Interviewer: The target is a secreted protein from the Colletotrichum orbiculare species complex.

Target sequence: MRITTALSALSIVSGAFAGCFTSGEESHPTEANIYFHIWRGCQSWFRPDYKPFESRSICLFDRTGQRWDLVVTHEENQDNALVDRHCYYGLAEQAQCKFGGERRVGPFTFRADPQSGDCPEDVPGVQVVDASGEALAEFDEDVVTASSTEEAT

Starting minibinder: MDVRDLDLSEIRDPEKFAELLREYGVVLVDRYEAESGSTWLYFRSRRDDDGYDEYFALFDADGRLQNFFAA

Predicted structure:
């Protein structure tokens, strides 16, 4: 593709992405491993029982990087339980999108959206998680972008 | 032997990765393949207290390991 890809026409997202957004705040490398934090949310705040149409959110921020809005919304008119791995796959898939994404899978809609700015405070249904400085194991390939991302504590 | 000490930088194949981890008692439990071509692998290993440890791996569409962590 050439510099003419600036043809505004093609911010078209390939159909291979989940529910990827086509514009907005772009995801950036951060201090925190977003997939680790998605899993922790799926073991706690997002689990397990949802009332009809209940929505739960995590605002994850890393003060040296980026804020992520993670949202699970129950879309049906009965109680449902959310399985932890399904929560993880649903949110993690959206977090891979360049601008974040949103997709319904079964009775739940999963949204992961990189944002600028601070997390809101005292909002019902929203948990704020500060991931700054957390140590995480890293096993990425040995290229410059991957080998140094260990967030030592 | 701690699986986190393995040099995994040369692995380009989710199935070979899972086979390698199995040699260290880390067993593949679940696999999710996204429409984008990415693959998530979920593993468990037994602990001495009858519990288990959990691990997630993410491979991109080209088979490169993008993320691996102990949960």
């Amino acid at each position: 593709m050439r510099i003419t890809t600036a043809l505004s026409a093609l911010s078209i997202v390939s159909g291979a992405f989940a529910g990827c957004f086509t514009s907005g705040e772009e995801s950036h490398p951060t201090e925190a491993n977003i997939y680790f934090h998605i899993w922790r949310g799926c073991q706690s705040w997002f689990r397990p029982d949802y009332k009809p149409f209940e929505s739960r959110s995590i605002c994850l921020f890393d003060r040296t990087g980026q804020r992520w809005d993670l949202v699970v919304t129950h879309e049906e008119n009965q109680d449902n339980a959310l399985v932890d791995r399904h929560c993880y796959y649903g949110l993690a898939e959206q977090a891979q999108c360049k601008f974040g994404g949103e997709r319904r899978v079964g009775p739940f809609t999963f949204r992961a959206d990189p944002q600028s700015g601070d997390c809101p405070e005292d909002v019902p249904g929203v948990q704020v998680v500060d991931a700054s400085g957390e140590a995480l194991a890293e096993f990425d390939e040995d290229v410059v972008t991957a080998s140094s991302t260990e967030e030592a504590t | 032997m701690d699986v986190r000490d393995l040099d995994l930088s040369e692995i380009r194949d989710p199935e070979k990765f899972a086979e390698l981890l199995r040699e260290y008692g880390v067993v593949l439990v679940d696999r999710y393949e996204a429409e984008s071509g990415s693959t998530w692998l979920y593993f468990r290993s037994r602990r001495d207290d009858d519990g288990y440890d959990e691990y997630f791996a993410l491979f991109d569409a080209d088979g490169r390991l993008q993320n691996f962590f102990a949960a």

Designer: All structures and binding effects here are computed, not measured.

Interviewer: What does valine in place of the binder's Glu35 do to predicted affinity?

Designer: Nothing meaningful. This loop glutamate only grazes the target's Phe17, Glu93 and Arg103. Valine rests against Phe17 and Arg103, and its backbone hydrogen-bonds to Glu93. The binder shifts and its Asp30 stops packing against target Tyr89, perhaps cancelling the gain. The starting design remains our reference.

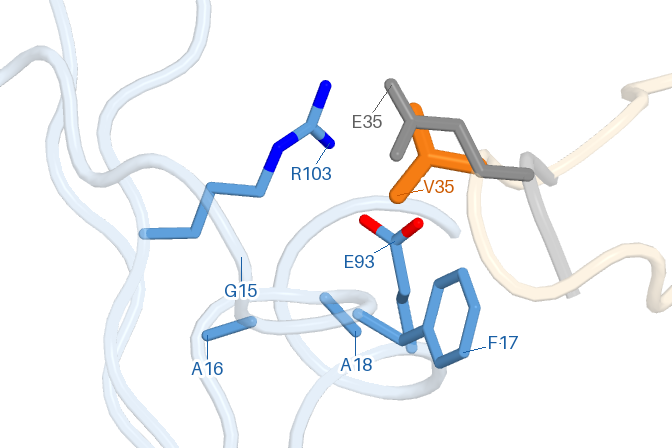
Valine replacing Glu35 near target Phe17, Glu93 and Arg103, with the old side chain gray, the new orange and the target blue. These views use one predicted model apiece and draw its polar contacts as dashes; some don't hold up in repeat predictions, and the text doesn't count them.

Interviewer: Should I expect tryptophan in place of Phe56, with methionine in place of Phe69, to change binding?

Designer: Yes, much for the worse, with no reliable pose predicted. Both strand phenylalanines lie against the target's Trp39 and Tyr88, and Phe69 also meets its Tyr35 and Phe36. Their shape probably suits this aromatic patch, but either mutation could be responsible.

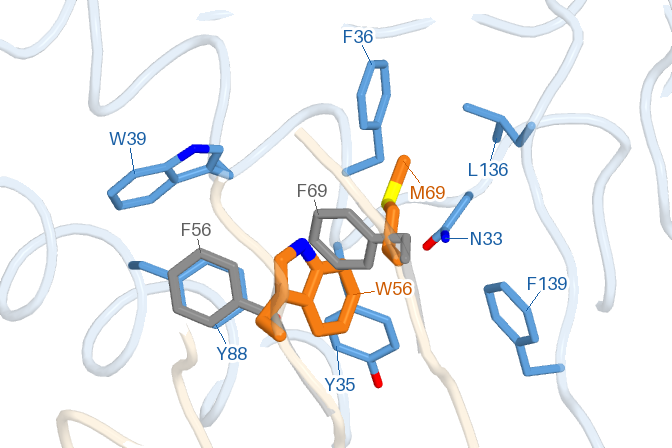
Trp56 and Met69 overlaid on the reference pose, near target Tyr35, Phe36, Trp39 and Tyr88.

Interviewer: With tyrosine in place of Phe68, would the grip loosen or tighten?

Designer: It is predicted to loosen. This strand position has no stable target contact, and tyrosine merely brushes target Thr145 as the binder shifts. The contacts don't explain the loss.

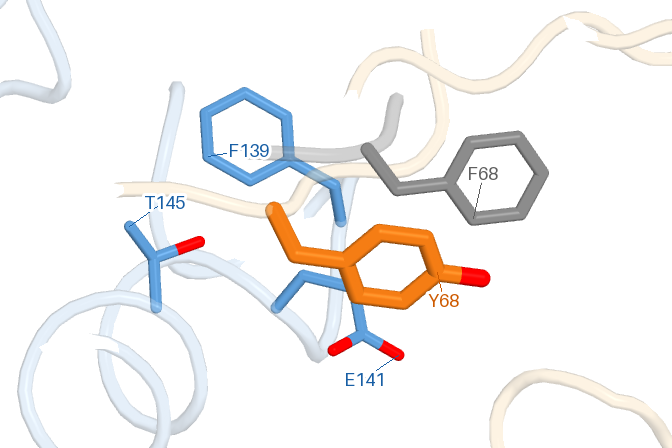
Tyrosine replacing Phe68, near target Phe139, Glu141 and Thr145.

Interviewer: How does leucine in place of Asp30 change binding?

Designer: It sharply erodes predicted binding, leaving the pose uncertain. On the first strand, Asp30 forms a salt bridge with target Arg85 and a hydrogen bond with target Tyr89. Leucine's side chain can make neither, which likely explains the loss.

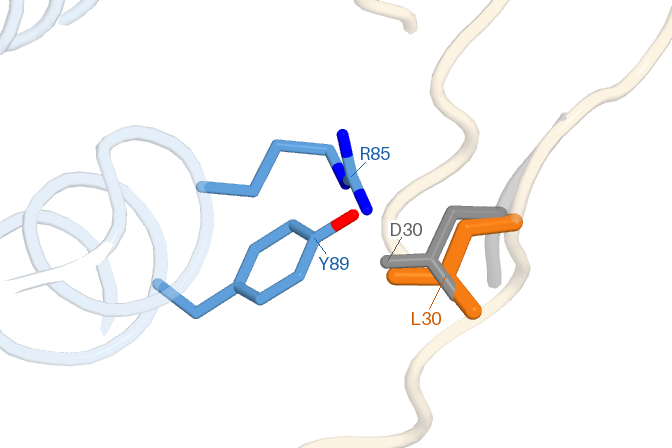
Leu30 overlaid on the reference pose, near target Arg85 and Tyr89.

Interviewer: What do leucine in place of Tyr32 and asparagine in place of Phe68 do to affinity?

Designer: Predicted affinity falls steeply, and no dependable pose emerges. Tyr32, on the first strand, leans against target Tyr89 and hydrogen-bonds to target Glu93. Losing its ring and hydroxyl may matter, though replacing Phe68 could contribute.

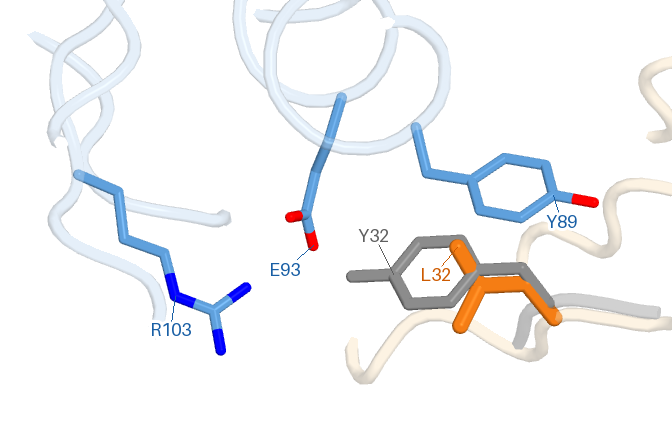
Leu32 overlaid on the reference pose, near target Tyr89, Glu93 and Arg103.

Interviewer: Should histidine in place of Ala34, with tyrosine in place of Phe69, leave binding intact or change it?

Designer: The prediction is far worse, with no settled pose. Ala34, on the first strand, sits against target Glu93, and Phe69 against the aromatic patch. Extra bulk or polarity may fit poorly at either site.

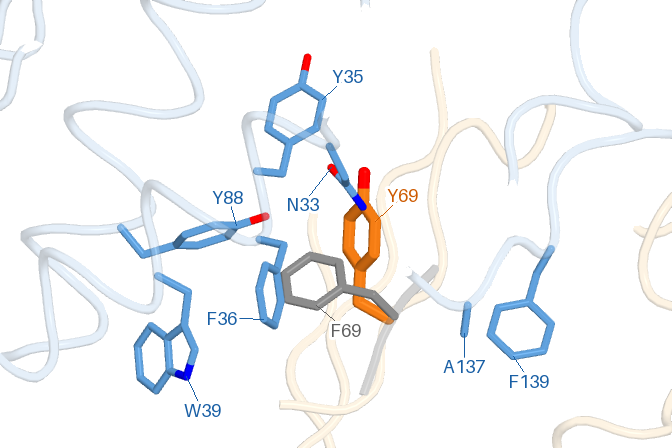
Tyr69 overlaid on the reference pose, near target Tyr35, Phe36, Trp39 and Tyr88.

Interviewer: Would a mutant with glutamine in place of Arg64 and glutamate in place of Leu65 gain or lose grip?

Designer: It is expected to lose grip, and its placement is uncertain. Neither original loop residue touches the target consistently, so the contacts offer no explanation.

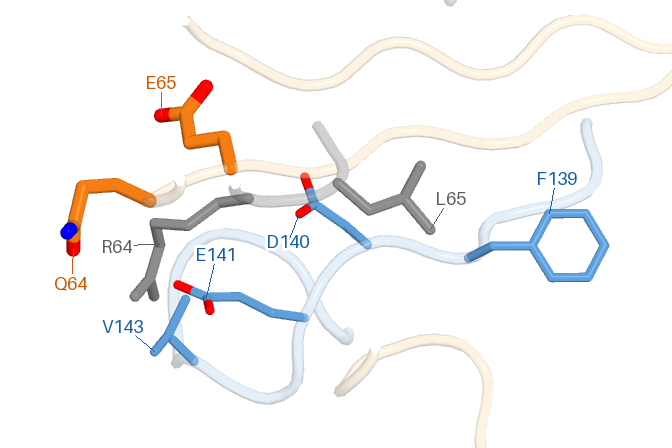
Gln64 and Glu65 overlaid on the reference pose, near target Phe139, Asp140 and Glu141.

Interviewer: How do glutamine in place of Glu35 and phenylalanine in place of Trp40 change binding?

Designer: They boost predicted binding, and this mutant becomes the reference. Gln35 turns glancing contacts into packing and a hydrogen bond with target Arg103, plus a backbone hydrogen bond to target Glu93. On the second strand, the smaller Phe40 keeps tryptophan's contacts with the target's helical Tyr88, Tyr89, Ala92, Glu93 and Gln96. The binder shifts and its Asp30 loses packing. Neither mutation can be credited alone.

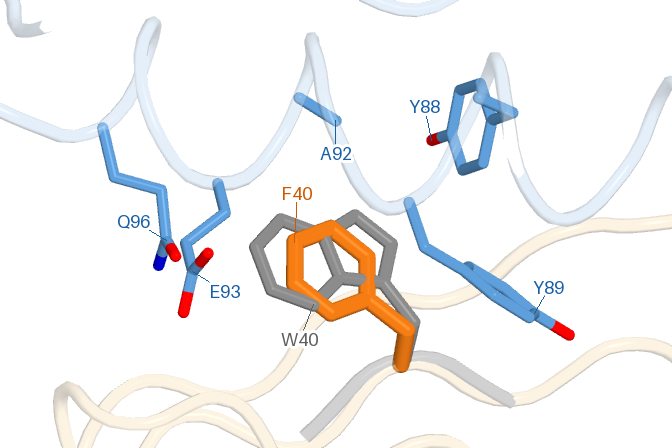
Phenylalanine replacing Trp40 near target Tyr88, Tyr89 and Glu93, with the old binder overlaid on the new pose.

Interviewer: What do leucine in place of Arg4 and glycine in place of Ala70 do to affinity?

Designer: They raise predicted affinity, and both join the reference. Loop position 4 has no lasting contact in either design, while strand position 70 still just skims target Phe36. The binder shifts and its Asp30 regains packing against target Tyr89, so the benefit may be indirect.

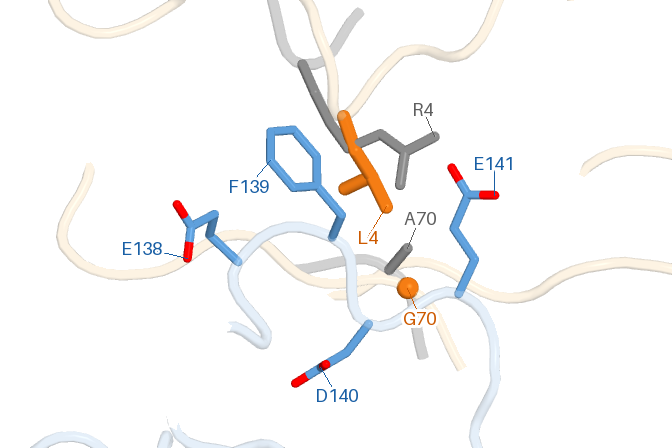
Leu4 and Gly70 replacing arginine and alanine, with target Glu138, Phe139, Asp140 and Glu141.

Interviewer: Should I expect phenylalanine in place of Asp30, with tyrosine in place of Ala34, to change binding?

Designer: Yes, it is predicted to be far weaker, without a reliable pose. The salt bridge to target Arg85 becomes impossible, and a large ring may crowd target Glu93 where alanine fits.

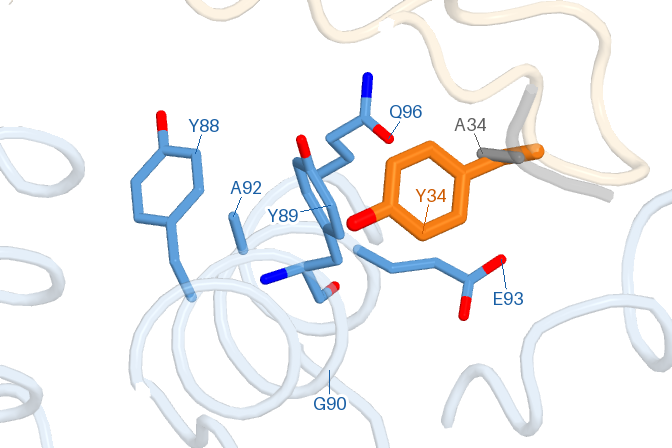
Tyr34 overlaid on the reference pose, near target Tyr89, Ala92 and Glu93.

Interviewer: With glycine in place of Ala34 and glutamate in place of Leu58, would the grip change?

Designer: The modelled grip loosens greatly, and the pose shifts. Glycine nearly loses alanine's contact with target Glu93. Leu58, on the third strand, meets the target's Tyr35 and Gln96; glutamate keeps Tyr35 and hydrogen-bonds to target Tyr88. Burying a charge there may cost more than that bond returns.

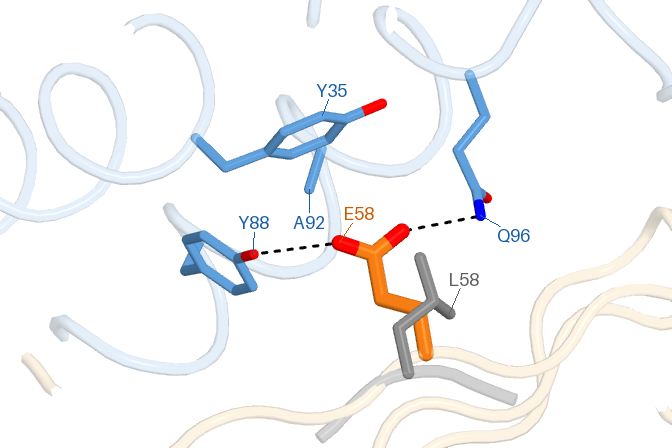
Glutamate replacing Leu58, near target Tyr35, Tyr88 and Gln96.

Interviewer: How do phenylalanine in place of Asp30 and aspartate in place of Tyr32 change binding?

Designer: They severely erode predicted binding, leaving no trustworthy pose. The side chains bonding to the target's Arg85, Tyr89 and Glu93 are gone, and an aspartate further along the strand apparently cannot compensate.

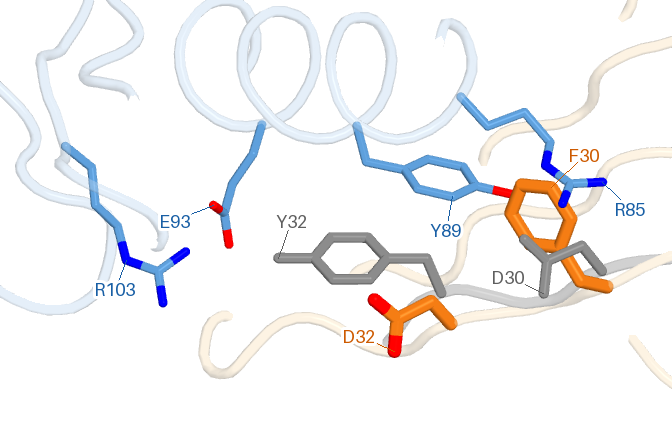
Phe30 and Asp32 overlaid on the reference pose, near target Arg85, Tyr89 and Glu93.

Interviewer: What do asparagine in place of Phe40 and glutamine in place of Leu58 do to affinity?

Designer: They lower predicted affinity greatly. Of their target contacts, position 40 keeps only Tyr89 and position 58 only Tyr35. The shifted binder gains loop contacts with target Glu93 and Gln96, but the lost hydrophobic packing probably outweighs them.

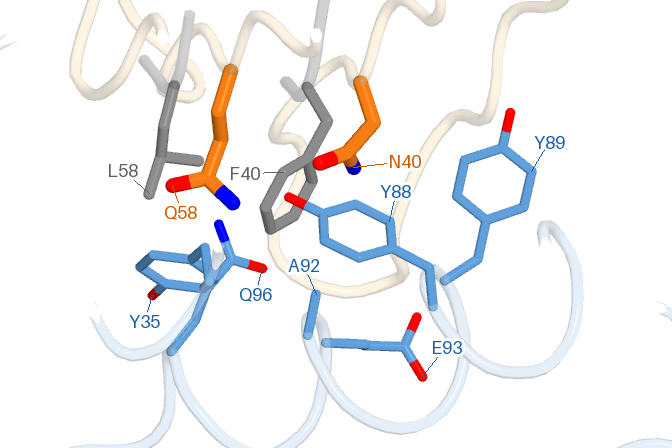
Asn40 and Gln58 replacing phenylalanine and leucine, near target Tyr35, Tyr88 and Tyr89.

Interviewer: Should lysine in place of Phe56, with tyrosine in place of Phe69, leave binding intact or change it?

Designer: Computed binding changes much for the worse. Lysine still reaches target Trp39 and Tyr88. Tyrosine hydrogen-bonds to the target's Tyr88 and Tyr35 backbone but loses Trp39, and contacts elsewhere rearrange as the binder shifts. Charge and polarity seem poor substitutes for plain rings here.

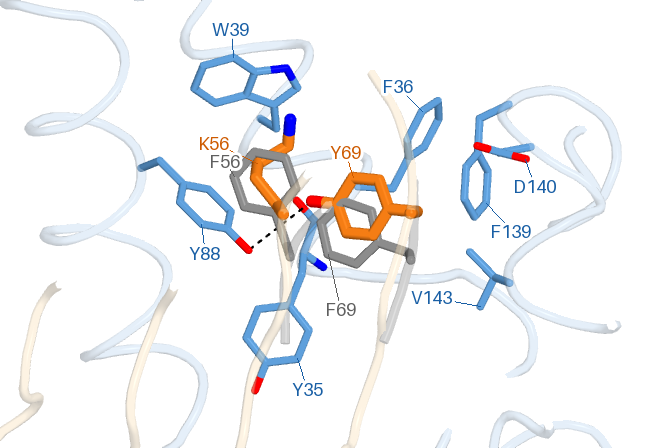
Lys56 and Tyr69 replacing phenylalanines, near target Tyr35, Phe36, Trp39 and Tyr88.

Interviewer: Would a mutant with valine in place of Leu4 and glutamine in place of Phe69 gain or lose grip?

Designer: Its predicted grip is much looser. Position 4 still lacks stable contact, while Gln69 keeps target Tyr35 but loses Phe36, Trp39 and Tyr88. The missing ring is the likelier cause.

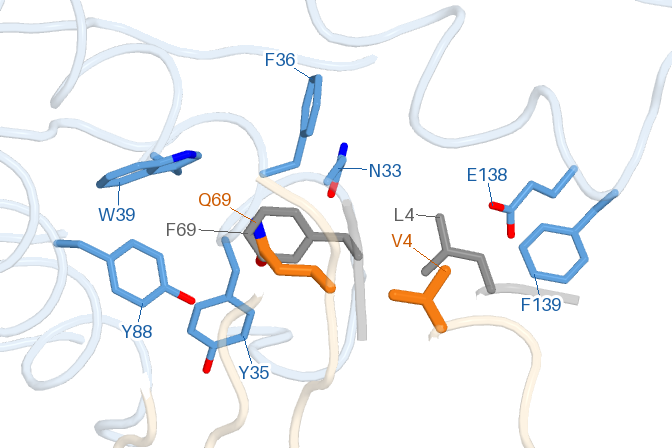
Val4 and Gln69 replacing leucine and phenylalanine, with target Tyr35, Trp39 and Phe139.

Interviewer: How do leucine in place of Asp5 and tyrosine in place of Phe56 change binding?

Designer: They erode predicted binding. Loop position 5 now grazes target Val144. Tyr56 keeps target Trp39 and Tyr88, and also touches target Arg85, hydrogen-bonding to its backbone. But the binder shifts and its Gln35 stops packing against target Arg103, possibly offsetting those gains.

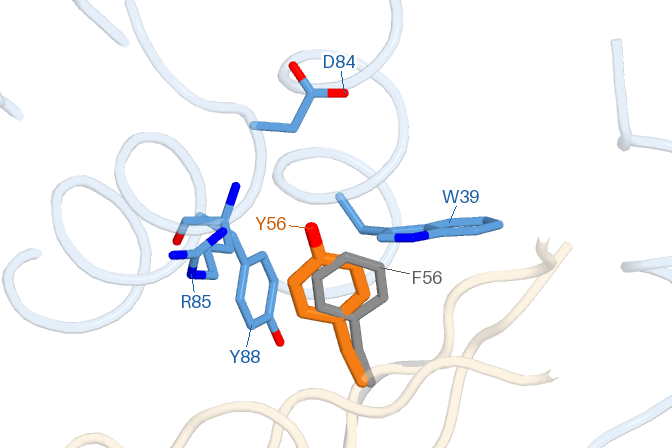
Tyrosine replacing Phe56 near target Trp39, Arg85 and Tyr88, with the old binder overlaid on the new pose.

Interviewer: What does glutamate in place of Arg46 do to affinity?

Designer: It raises predicted affinity, and the mutation is kept. The pose shifts, but neither residue makes lasting target contact from this loop, so the contacts don't explain why reversing the charge helps.

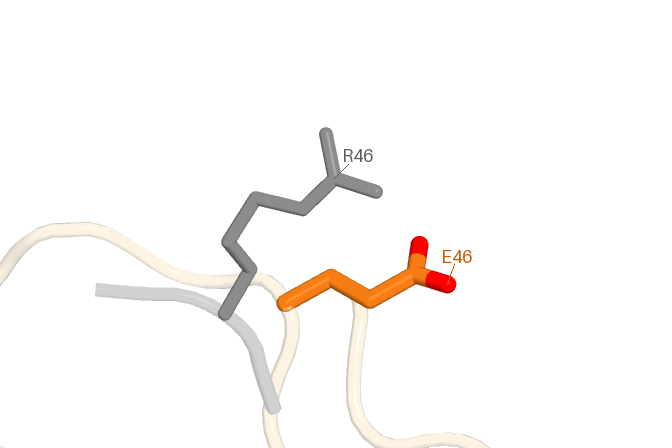
Glutamate replacing Arg46, with the old binder overlaid on the new pose and no target residue close enough to draw.

Interviewer: Which design comes out best?

Designer: The one carrying Leu4, Gln35, Phe40, Glu46 and Gly70. It is predicted to bind far better than the start, with a confidently modelled interface.

Final sequence: MDVLDLDLSEIRDPEKFAELLREYGVVLVDRYEAQSGSTFLYFRSERDDDGYDEYFALFDADGRLQNFFGA

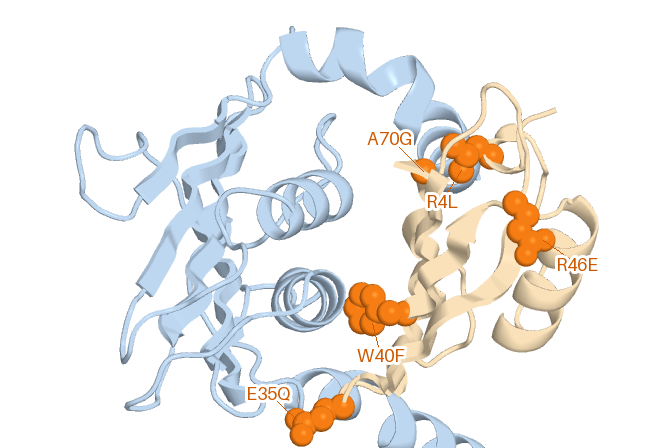
The final complex, with the target pale blue, the binder pale orange and changed side chains as orange spheres.

Interviewer: What does this target want from a binder?

Designer: The predictions favor hydrophobic strands laid across its helices: phenylalanine at binder position 40 against target Tyr88, Tyr89 and Ala92, leucine at 58 against target Tyr35, and phenylalanines at 56 and 69 around target Trp39.

Beside that core, they favor aspartate at 30 for target Arg85, tyrosine at 32 for target Tyr89, and a small alanine at 34 for target Glu93. Loop position 35 is more tolerant, with glutamine reaching target Arg103.

They disfavor removing the salt bridge or putting polar or charged side chains into the core, even when those add hydrogen bonds, though most of that evidence comes from paired mutations.